# Editing an antibody against a Marivita globin

The starting design is an antibody Fv whose heavy-chain CDR-H3 loop lies across the helices of a globin domain-containing protein from Marivita. The light chain rests alongside, and loops from both chains reach toward the target's C-terminal tail.

Target sequence: MLTTPQVELIQNSFTAAVTARDDLVTDFYQTLFLKAPSVRGMFKEDISDQSEKLAAILQLAVQKLGDLEALVGPLHALGAQHVEYGAEPGHYTAVAETLVECLARAVGPDWTEDHAAAWNNAFTFIAQTMLDGADMAAPRQ

Starting design: VH: DVQLQESGPGLVKPSQSLSLTCTVTGYSITSVSIWNWIRQFPGNELEWMGYIRDSGSTYYNPSLKSRISITRDTSKNQFFLQLNPVTTEDTATYYCARMFSGYFILDYWGQGTLVTVSA VL: DIKMTQSPSLMSASPGEKVTMTCSASSSVFAVYWYQQKPRSSPKPWINLTSNLASGVPARFSGSGSGTSYSLTISSMEAEDAATYYCQQKSRRTLTFGAGTKLEIK

Predicted structure:
Amino acid sequence: MLTTPQVELIQNSFTAAVTARDDLVTDFYQTLFLKAPSVRGMFKEDISDQSEKLAAILQLAVQKLGDLEALVGPLHALGAQHVEYGAEPGHYTAVAETLVECLARAVGPDWTEDHAAAWNNAFTFIAQTMLDGADMAAPRQ
Amino acid sequence: DVQLQESGPGLVKPSQSLSLTCTVTGYSITSVSIWNWIRQFPGNELEWMGYIRDSGSTYYNPSLKSRISITRDTSKNQFFLQLNPVTTEDTATYYCARMFSGYFILDYWGQGTLVTVSA
Amino acid sequence: DIKMTQSPSLMSASPGEKVTMTCSASSSVFAVYWYQQKPRSSPKPWINLTSNLASGVPARFSGSGSGTSYSLTISSMEAEDAATYYCQQKSRRTLTFGAGTKLEIK
Repeated sequence: MLTTPQVELIQNSFTAAVTARDDLVTDFYQTLFLKAPSVRGMFKEDISDQSEKLAAILQLAVQKLGDLEALVGPLHALGAQHVEYGAEPGHYTAVAETLVECLARAVGPDWTEDHAAAWNNAFTFIAQTMLDGADMAAPRQ
Repeated sequence: DVQLQESGPGLVKPSQSLSLTCTVTGYSITSVSIWNWIRQFPGNELEWMGYIRDSGSTYYNPSLKSRISITRDTSKNQFFLQLNPVTTEDTATYYCARMFSGYFILDYWGQGTLVTVSA
Repeated sequence: DIKMTQSPSLMSASPGEKVTMTCSASSSVFAVYWYQQKPRSSPKPWINLTSNLASGVPARFSGSGSGTSYSLTISSMEAEDAATYYCQQKSRRTLTFGAGTKLEIK
């Protein structure tokens, strides 16, 4: 569970990051493809549409961290969609690590170990909920 | 505050059916959660038996899949375990427990009910 | 199916000693969950998502790890910490538990 202080840390630092940079999502994709080239084939050659969707989903998820029950349904659906793309658990780890790195870069000197812990908790919840949704959509064996 | 309570017979004969009820208070079993049965053997080993989701979908430990059934009654806010047939190796303390999607910790447990399988 | 191996199965510590116990997964997992169990009681949630202490857990506890290797640490043993500790993971649709580490006070 995210604590109330952790939710506040995330929401405040997200606001700071997007205020400091208007290219946060571009930085994310460039960093991701550099660190994990194997995931590039899962994305369109032109990522502008995916970038807008990622930004909107991230903003909504951050706004709703105080009410995790409201996030589960949408995250289950998103996870089920990603089965079609061939997404695997290791891909979610790479995405989470890249997002934390980019947020830390955007926040700058105000970034602390408490920020990293809070964001890692939130991203682990998101990733595991998406994987849970993918598992629900998979054929039974 | 969420509470779980197991109930059912404490003694079952071999080859018969074990039936247990978990009564949940303070939270709807159709709200976003996953409702588990866990058992603990006399040597303290824990075994996950299966769960029923808020949707009603069930998933079972493969080692039990031919013998286990988990069902629910949403009007009573209860979910049930049936294990059939049983042997003396099924003697254990049976727990019901909740987990929330994305965290997968079993955050609320019942107090447990001992079931002895003997002739 | 992912096997969770806990080590040691039994250990003792004096008050004030640092305690570390381990939990190994047969293949990589996202996170590990820890439970504390005392005699005649149900297991209690203790550490969530590898490192996040459950409500009411003393700050002397910590969890760490990634991939296949995880640990629970008590920075300074207290008598009330004597218990059995279980680790657990969920992979796809199944949950598996370690066999437990029984921690005794000297």

All structures and binding effects here come from computation, and none has been measured. Residues are numbered sequentially along each chain, not by an antibody scheme. Each candidate is compared with the reference, the best design up to that point.

## CDR-H3 and its surroundings

Heavy-chain Phe100 rests on the target's Leu68, Glu69, Val72 and Phe125, while heavy-chain Ser101 hydrogen-bonds to target His76 and Asp132. If the reference acquires p.Phe100Glu and p.Ser101Leu, which way would binding move? Sharply downward, most likely. The candidate has no dependable predicted placement. A carboxylate probably suits this oily patch poorly, especially near target Glu69, and leucine cannot replace serine's side-chain hydrogen bonding.

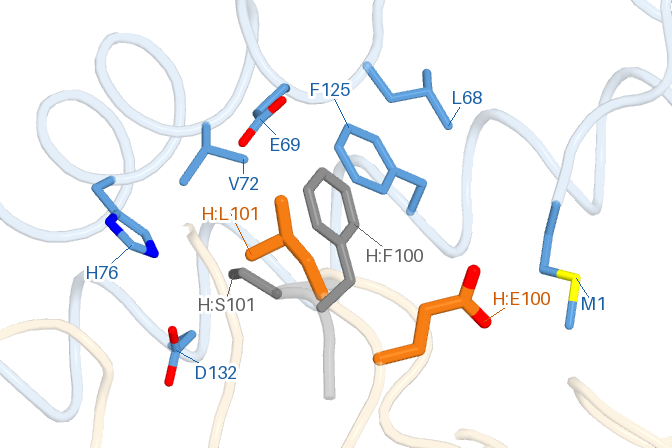
Heavy-chain p.Phe100Glu and p.Ser101Leu near target Leu68, Glu69, His76 and Asp132, with old side chains gray, new ones orange and target residues blue. These views use one predicted model apiece and draw its polar contacts as dashes; the discussion ignores those that don't recur across predictions.

Heavy-chain Tyr103 touches the target's Met1, Leu68 and Phe125 and hydrogen-bonds to its Leu2 backbone and Asn121. Does a candidate with heavy-chain p.Tyr103Phe and p.Phe100Trp retain less affinity? Yes, it is predicted to retain less. Phe103 keeps the packing but loses both hydrogen bonds, and Trp100 misses target Val72. The absent hydroxyl or the larger ring could be responsible.

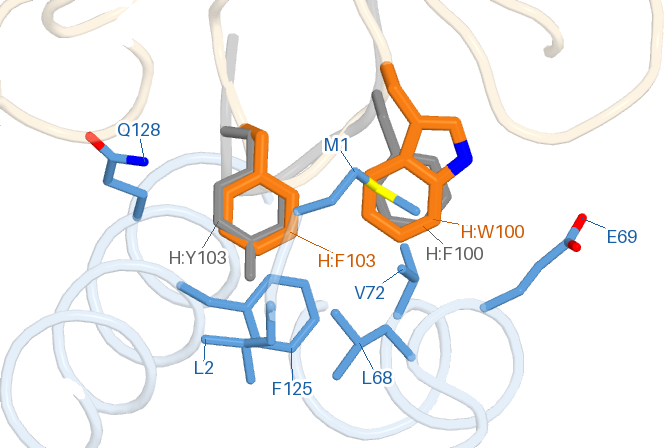
Heavy-chain p.Tyr103Phe and p.Phe100Trp with target Met1, Leu2, Leu68, Val72 and Phe125.

Heavy-chain Gly102 makes a backbone hydrogen bond to target Gln128. Light-chain Arg93 bonds to the backbone of target Asp135 and Ala138 and leans on target Arg140. Is the effect of heavy-chain p.Gly102Gln with light-chain p.Arg93Leu positive, negative or null? Strongly negative, by prediction, and the complex cannot be placed with confidence. Glutamine may crowd a spot that fits glycine, while leucine lacks arginine's hydrogen-bond donors.

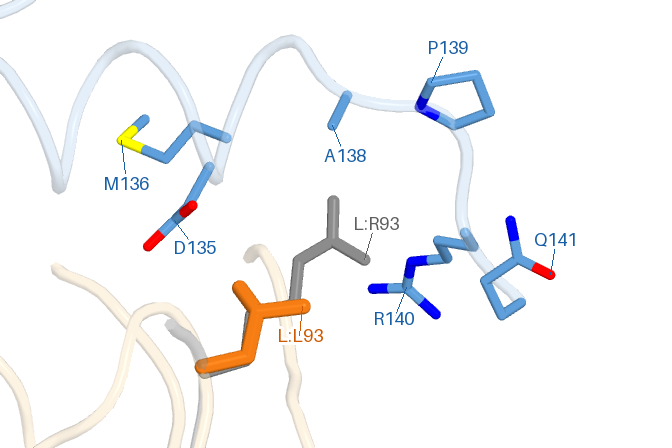
Light-chain p.Arg93Leu, laid onto the earlier design's pose, beside target Asp135, Ala138 and Arg140.

Heavy-chain Phe104 lies against target Gln128 and Asp132, and light-chain Asn48, in the framework, just grazes target Met1. Do heavy-chain p.Phe104Met and light-chain p.Asn48Tyr leave binding intact? Yes, and they are predicted to improve it, so this candidate becomes the reference. Met104 keeps the same partners. Tyr48 packs against target Met1 and hydrogen-bonds to its backbone and to target Asn121, although a few CDR-H3 contacts disappear. Tyrosine's longer reach plausibly helps, but the edits are not tested separately.

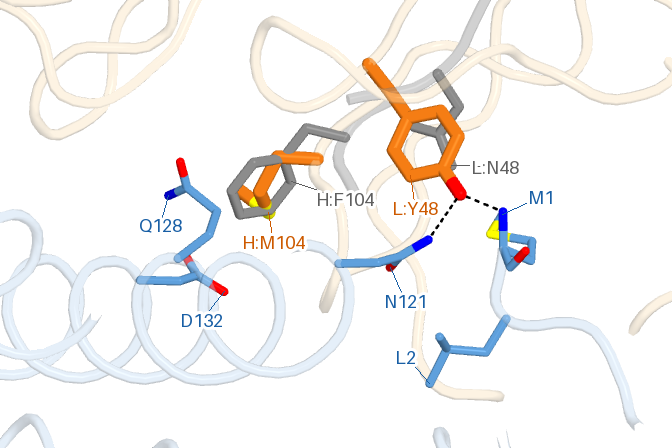
Heavy-chain p.Phe104Met and light-chain p.Asn48Tyr with target Met1, Asn121, Gln128 and Asp132.

Heavy-chain Ile34 only brushes target Asp132, which heavy-chain Met104 also contacts. Where would binding go with p.Ile34Val and the reversion p.Met104Phe? Far downward, the prediction says. Phe104 touches the same residues as methionine, Val34 has no lasting target contact, and heavy-chain Phe100 leaves target Leu68. These small shifts do not readily explain so large a loss.

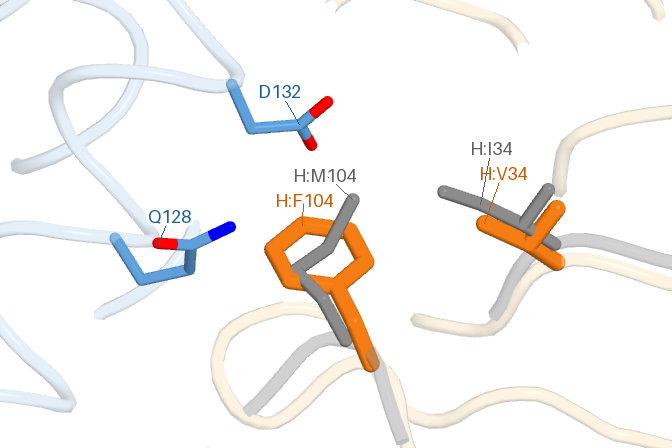
Heavy-chain p.Met104Phe and p.Ile34Val with target Gln128 and Asp132.

## CDR-H2 and CDR-L1

Heavy-chain Tyr59 lies against target Arg140, and light-chain Tyr33 now scarcely reaches target Gln128. Does a candidate with heavy-chain p.Tyr59Asp and light-chain p.Tyr33Asp retain less affinity? No, it is expected to hold more, and both edits pass into the reference. Asp59 forms a salt bridge with target Arg140, while Asp33 makes no stable target contact. Light-chain Asn52 gains a hydrogen bond to target Thr124, and light-chain Lys90 loses its salt bridges. The new charge pair is an attractive explanation, though its share is unknown.

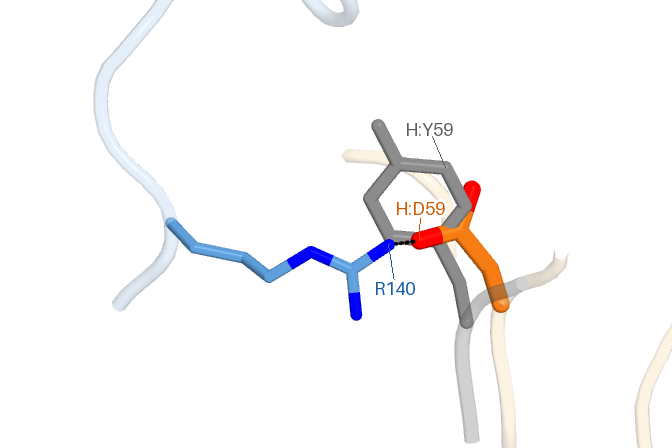
Heavy-chain p.Tyr59Asp beside target Arg140.

Heavy-chain Arg53 forms a salt bridge with target Asp132 and lies along target Met136, while heavy-chain Thr58 bonds through its backbone to target Arg140. Are p.Arg53Val and p.Thr58Ser positive, negative or null for affinity? Heavily negative in the prediction, with no reliable binding arrangement. Serine could keep a backbone bond, so suspicion falls on valine, which has neither arginine's charge nor its length.

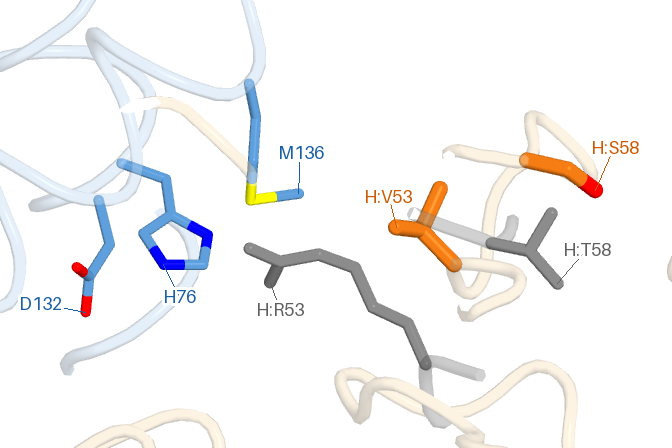
Heavy-chain p.Arg53Val and p.Thr58Ser near target His76, Asp132 and Met136.

Light-chain Phe30 nestles among the target's Pro89, Tyr92, Thr124, Ala127, Gln128 and Leu131. The backbone of heavy-chain Gly102 now bonds to target Thr129. Does binding survive light-chain p.Phe30Tyr with heavy-chain p.Gly102Thr? No, it is predicted to be severely impaired, and the antibody's placement is uncertain. A hydroxyl may be unwelcome in that largely nonpolar hollow, or branched threonine may not fit where glycine does.

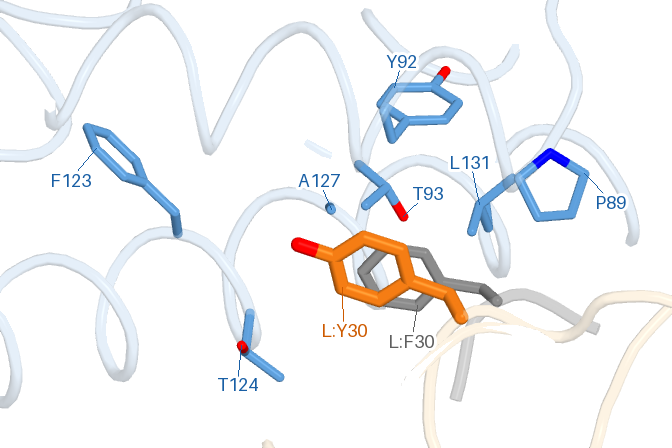
Light-chain p.Phe30Tyr among target Pro89, Tyr92, Thr124, Ala127 and Leu131.

## CDR-H1 and the contacts across the helices

Heavy-chain Val32 touches target Val72, and heavy-chain Met104 still meets target Gln128 and Asp132. If the reference takes on p.Val32Ser and p.Met104Leu, which direction would binding move? Downward, most likely. Ser32 contacts target Glu69 instead, while Leu104 keeps methionine's partners. The lost hydrophobic pairing may matter, as may the flexibility of methionine's unbranched chain.

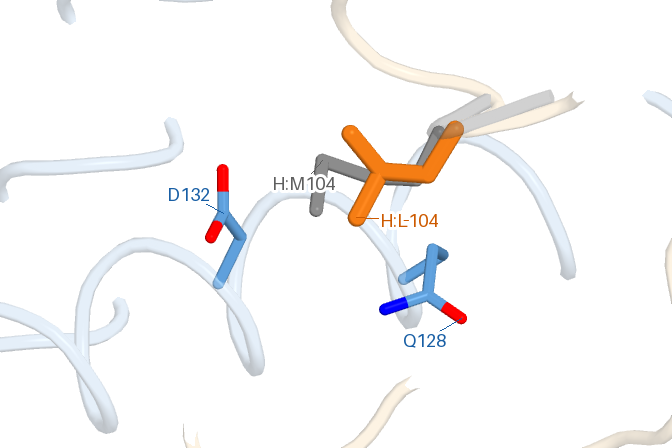
Heavy-chain p.Met104Leu against target Gln128 and Asp132.

Light-chain Asn52 rests on target Asn121 and hydrogen-bonds to target Thr124. Does light-chain p.Asn52Ala, together with heavy-chain p.Val32Ala opposite target Val72, leave less affinity? Yes, much less is predicted. Ala32 still touches target Val72, but Ala52 hardly reaches target Asn121, and light-chain Ser51 loses its hydrogen bond to target Asn120. This polar patch probably needs a polar partner, though the smaller residue at heavy-chain 32 may also cost something.

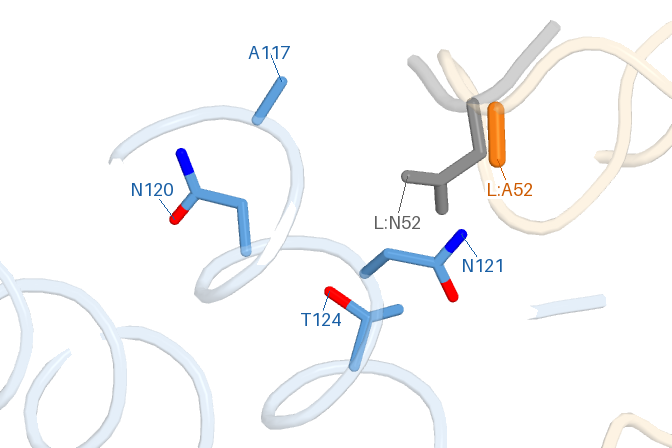
Light-chain p.Asn52Ala near target Asn120, Asn121 and Thr124.

Heavy-chain Arg53 pairs with target Asp132, and heavy-chain Gly102 bonds to target Thr129. Is the effect of p.Arg53Thr with p.Gly102Ala positive, negative or null? The computed effect is very negative, and no trustworthy pose emerges. Threonine cannot supply the salt bridge, and even a methyl group may be too much at heavy-chain 102. Every candidate that replaces this glycine lacks a reliable pose, although each carries another edit.

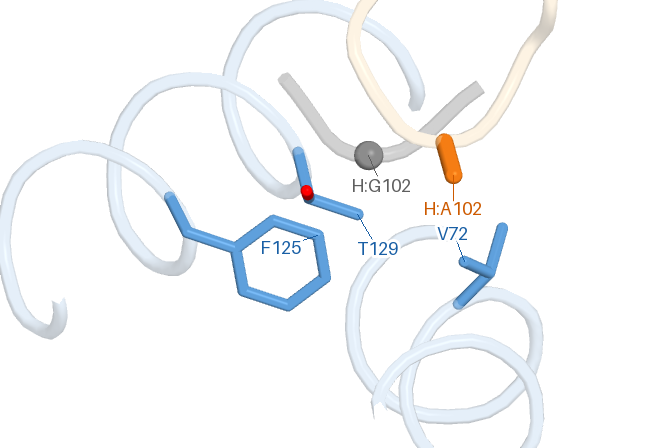
Heavy-chain p.Gly102Ala near target Val72, Phe125 and Thr129.

Do heavy-chain p.Arg53His, at the salt bridge to target Asp132, and light-chain p.Phe30Leu, in the hollow by target Tyr92, leave binding intact? No, modelled binding suffers greatly. His53 makes no persistent target contact. Leu30 keeps the target's Thr124, Ala127 and Gln128 but loses its Pro89, Tyr92 and Leu131. Both replacements seem too short, and histidine is usually uncharged. Light-chain Lys90 regains a salt bridge to target Asp132, apparently without making up the difference.

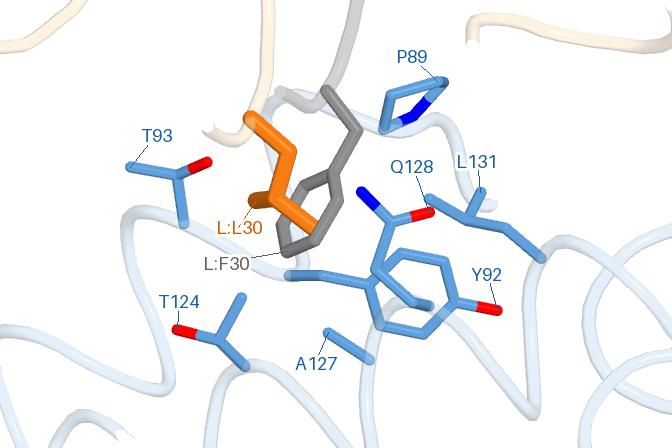
Light-chain p.Phe30Leu with target Pro89, Tyr92, Thr124, Gln128 and Leu131.

Heavy-chain Tyr27 hydrogen-bonds to target Glu69, near where heavy-chain Val32 meets target Val72. With p.Tyr27Phe and p.Val32Arg, which way would binding shift? Probably downward. Phe27, lacking the hydroxyl, no longer holds the target. Arg32 still packs against target Val72 but forms no salt bridge with target Glu69, so its charge seems to offer little in exchange.

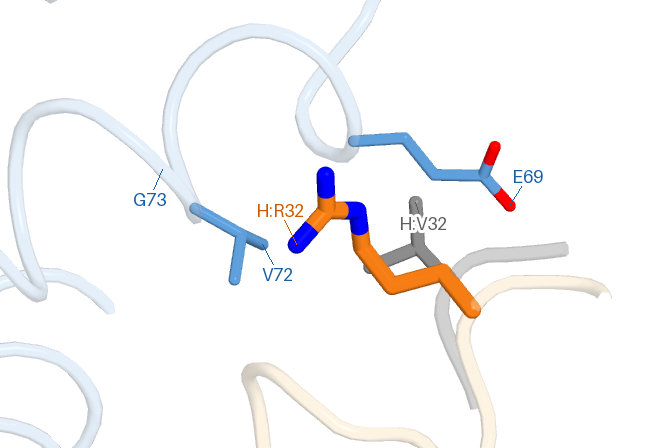
Heavy-chain p.Val32Arg beside target Glu69, Val72 and Gly73.

## The target's two ends

Light-chain Arg93 now bonds to the backbone of target Asp135 and Met136, while lying close to the like-charged target Arg140. Does a candidate with light-chain p.Arg93Leu and heavy-chain p.Val32Ala, at the target Val72 contact, retain less affinity? Yes, it is predicted to retain far less. Leu93 touches target Asp135 and Met136 without hydrogen bonds, and Ala32 shifts to target Glu69. Those bonds may be worth more than relief from repulsion, but the alanine could also be responsible.

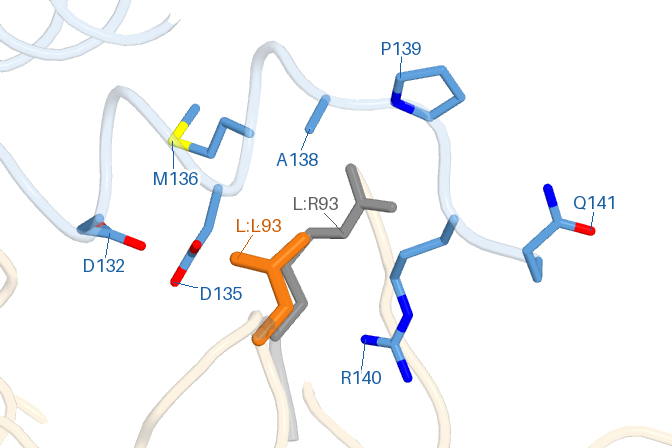
Light-chain p.Arg93Leu with target Asp135, Met136, Ala138 and Arg140.

Heavy-chain Tyr103 spans the target's Met1, Leu2, Leu68, Asn121 and Phe125, and light-chain Asn52 contacts target Asn121 and Thr124. Are heavy-chain p.Tyr103Pro and light-chain p.Asn52Ser positive, negative or null together? Deeply negative, as modelled. Pro103 keeps only target Phe125, and Ser52 merely grazes target Asn121. Light-chain Tyr48 and Ser51 also lose their bonds to target Asn121 and Asn120, respectively. The shorter side chains probably unravel a shared network, and proline may distort the loop.

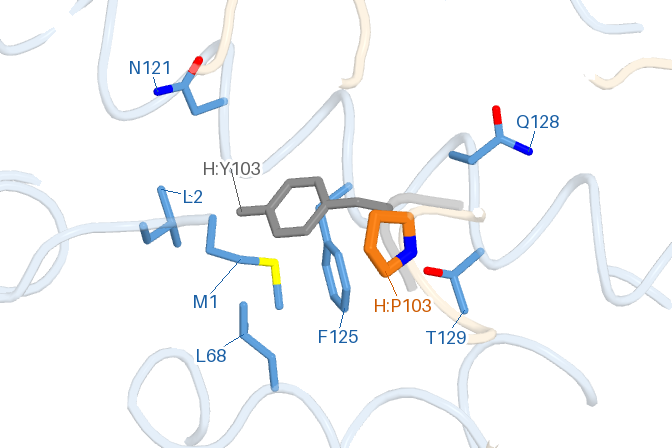
Heavy-chain p.Tyr103Pro near target Met1, Leu2, Leu68, Asn121 and Phe125.

Heavy-chain Tyr103 and light-chain Tyr48 each hydrogen-bond to the target's N-terminal backbone and Asn121. Is binding preserved under heavy-chain p.Tyr103Leu and light-chain p.Tyr48Phe? No, a large loss is predicted. Leu103 touches target Met1 and Phe125, and Phe48 touches target Met1, but neither hydrogen-bonds. Nonpolar contact alone appears insufficient here, consistent with the earlier phenylalanine at heavy-chain 103.

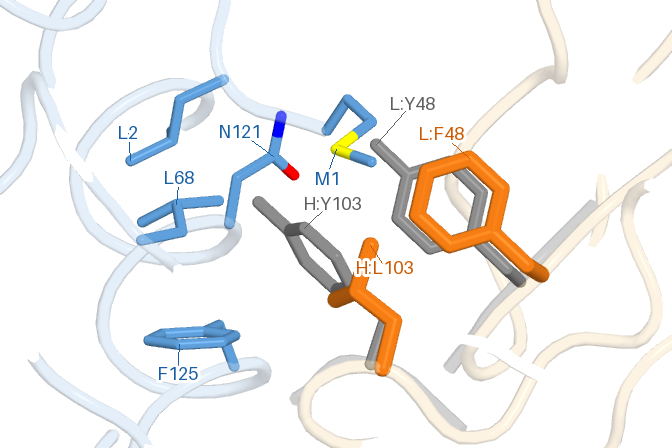
Heavy-chain p.Tyr103Leu and light-chain p.Tyr48Phe with target Met1, Leu2, Asn121 and Phe125.

## What the target wants

The best design carries heavy-chain p.Tyr59Asp and p.Phe104Met with light-chain p.Tyr33Asp and p.Asn48Tyr. It is predicted to bind far better than the start, through a confidently modelled interface.

Final design: VH: DVQLQESGPGLVKPSQSLSLTCTVTGYSITSVSIWNWIRQFPGNELEWMGYIRDSGSTDYNPSLKSRISITRDTSKNQFFLQLNPVTTEDTATYYCARMFSGYMILDYWGQGTLVTVSA VL: DIKMTQSPSLMSASPGEKVTMTCSASSSVFAVDWYQQKPRSSPKPWIYLTSNLASGVPARFSGSGSGTSYSLTISSMEAEDAATYYCQQKSRRTLTFGAGTKLEIK

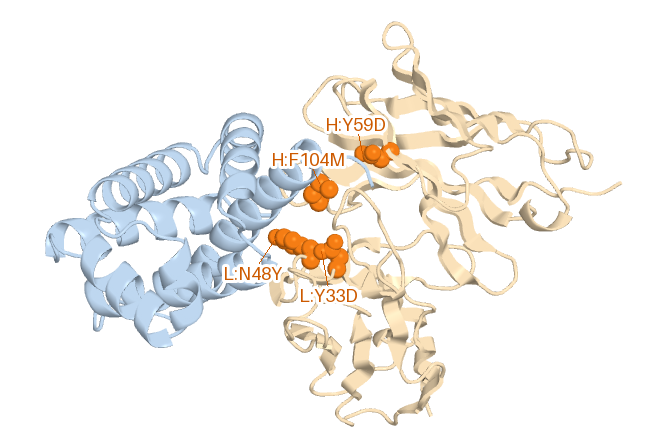
The whole final complex, with the target pale blue, the binder pale orange and side chains that differ from the start as orange spheres.

Because the edits come in pairs, preferences at single positions remain inferences. The predictions favor phenylalanine at heavy-chain 100 against target Leu68 and Phe125, and at light-chain 30 in the hollow by target Tyr92. They favor tyrosines at heavy-chain 103 and light-chain 48 to link the target's N-terminus with its Asn121, and at heavy-chain 27 to reach target Glu69. Heavy-chain Gly102, Met104 and Val32 appear to give the best fit against the helices, with light-chain Asn52 bonding to target Thr124.

Toward the tail, the predictions favor complementary charges, with heavy-chain Arg53 facing target Asp132 and heavy-chain Asp59 facing target Arg140, plus light-chain Arg93 to hold the target's backbone. They disfavor any side chain at heavy-chain 102, an acid on the hydrophobic patch, shorter substitutes for the two arginines, and removal of the hydroxyls that bond to the target.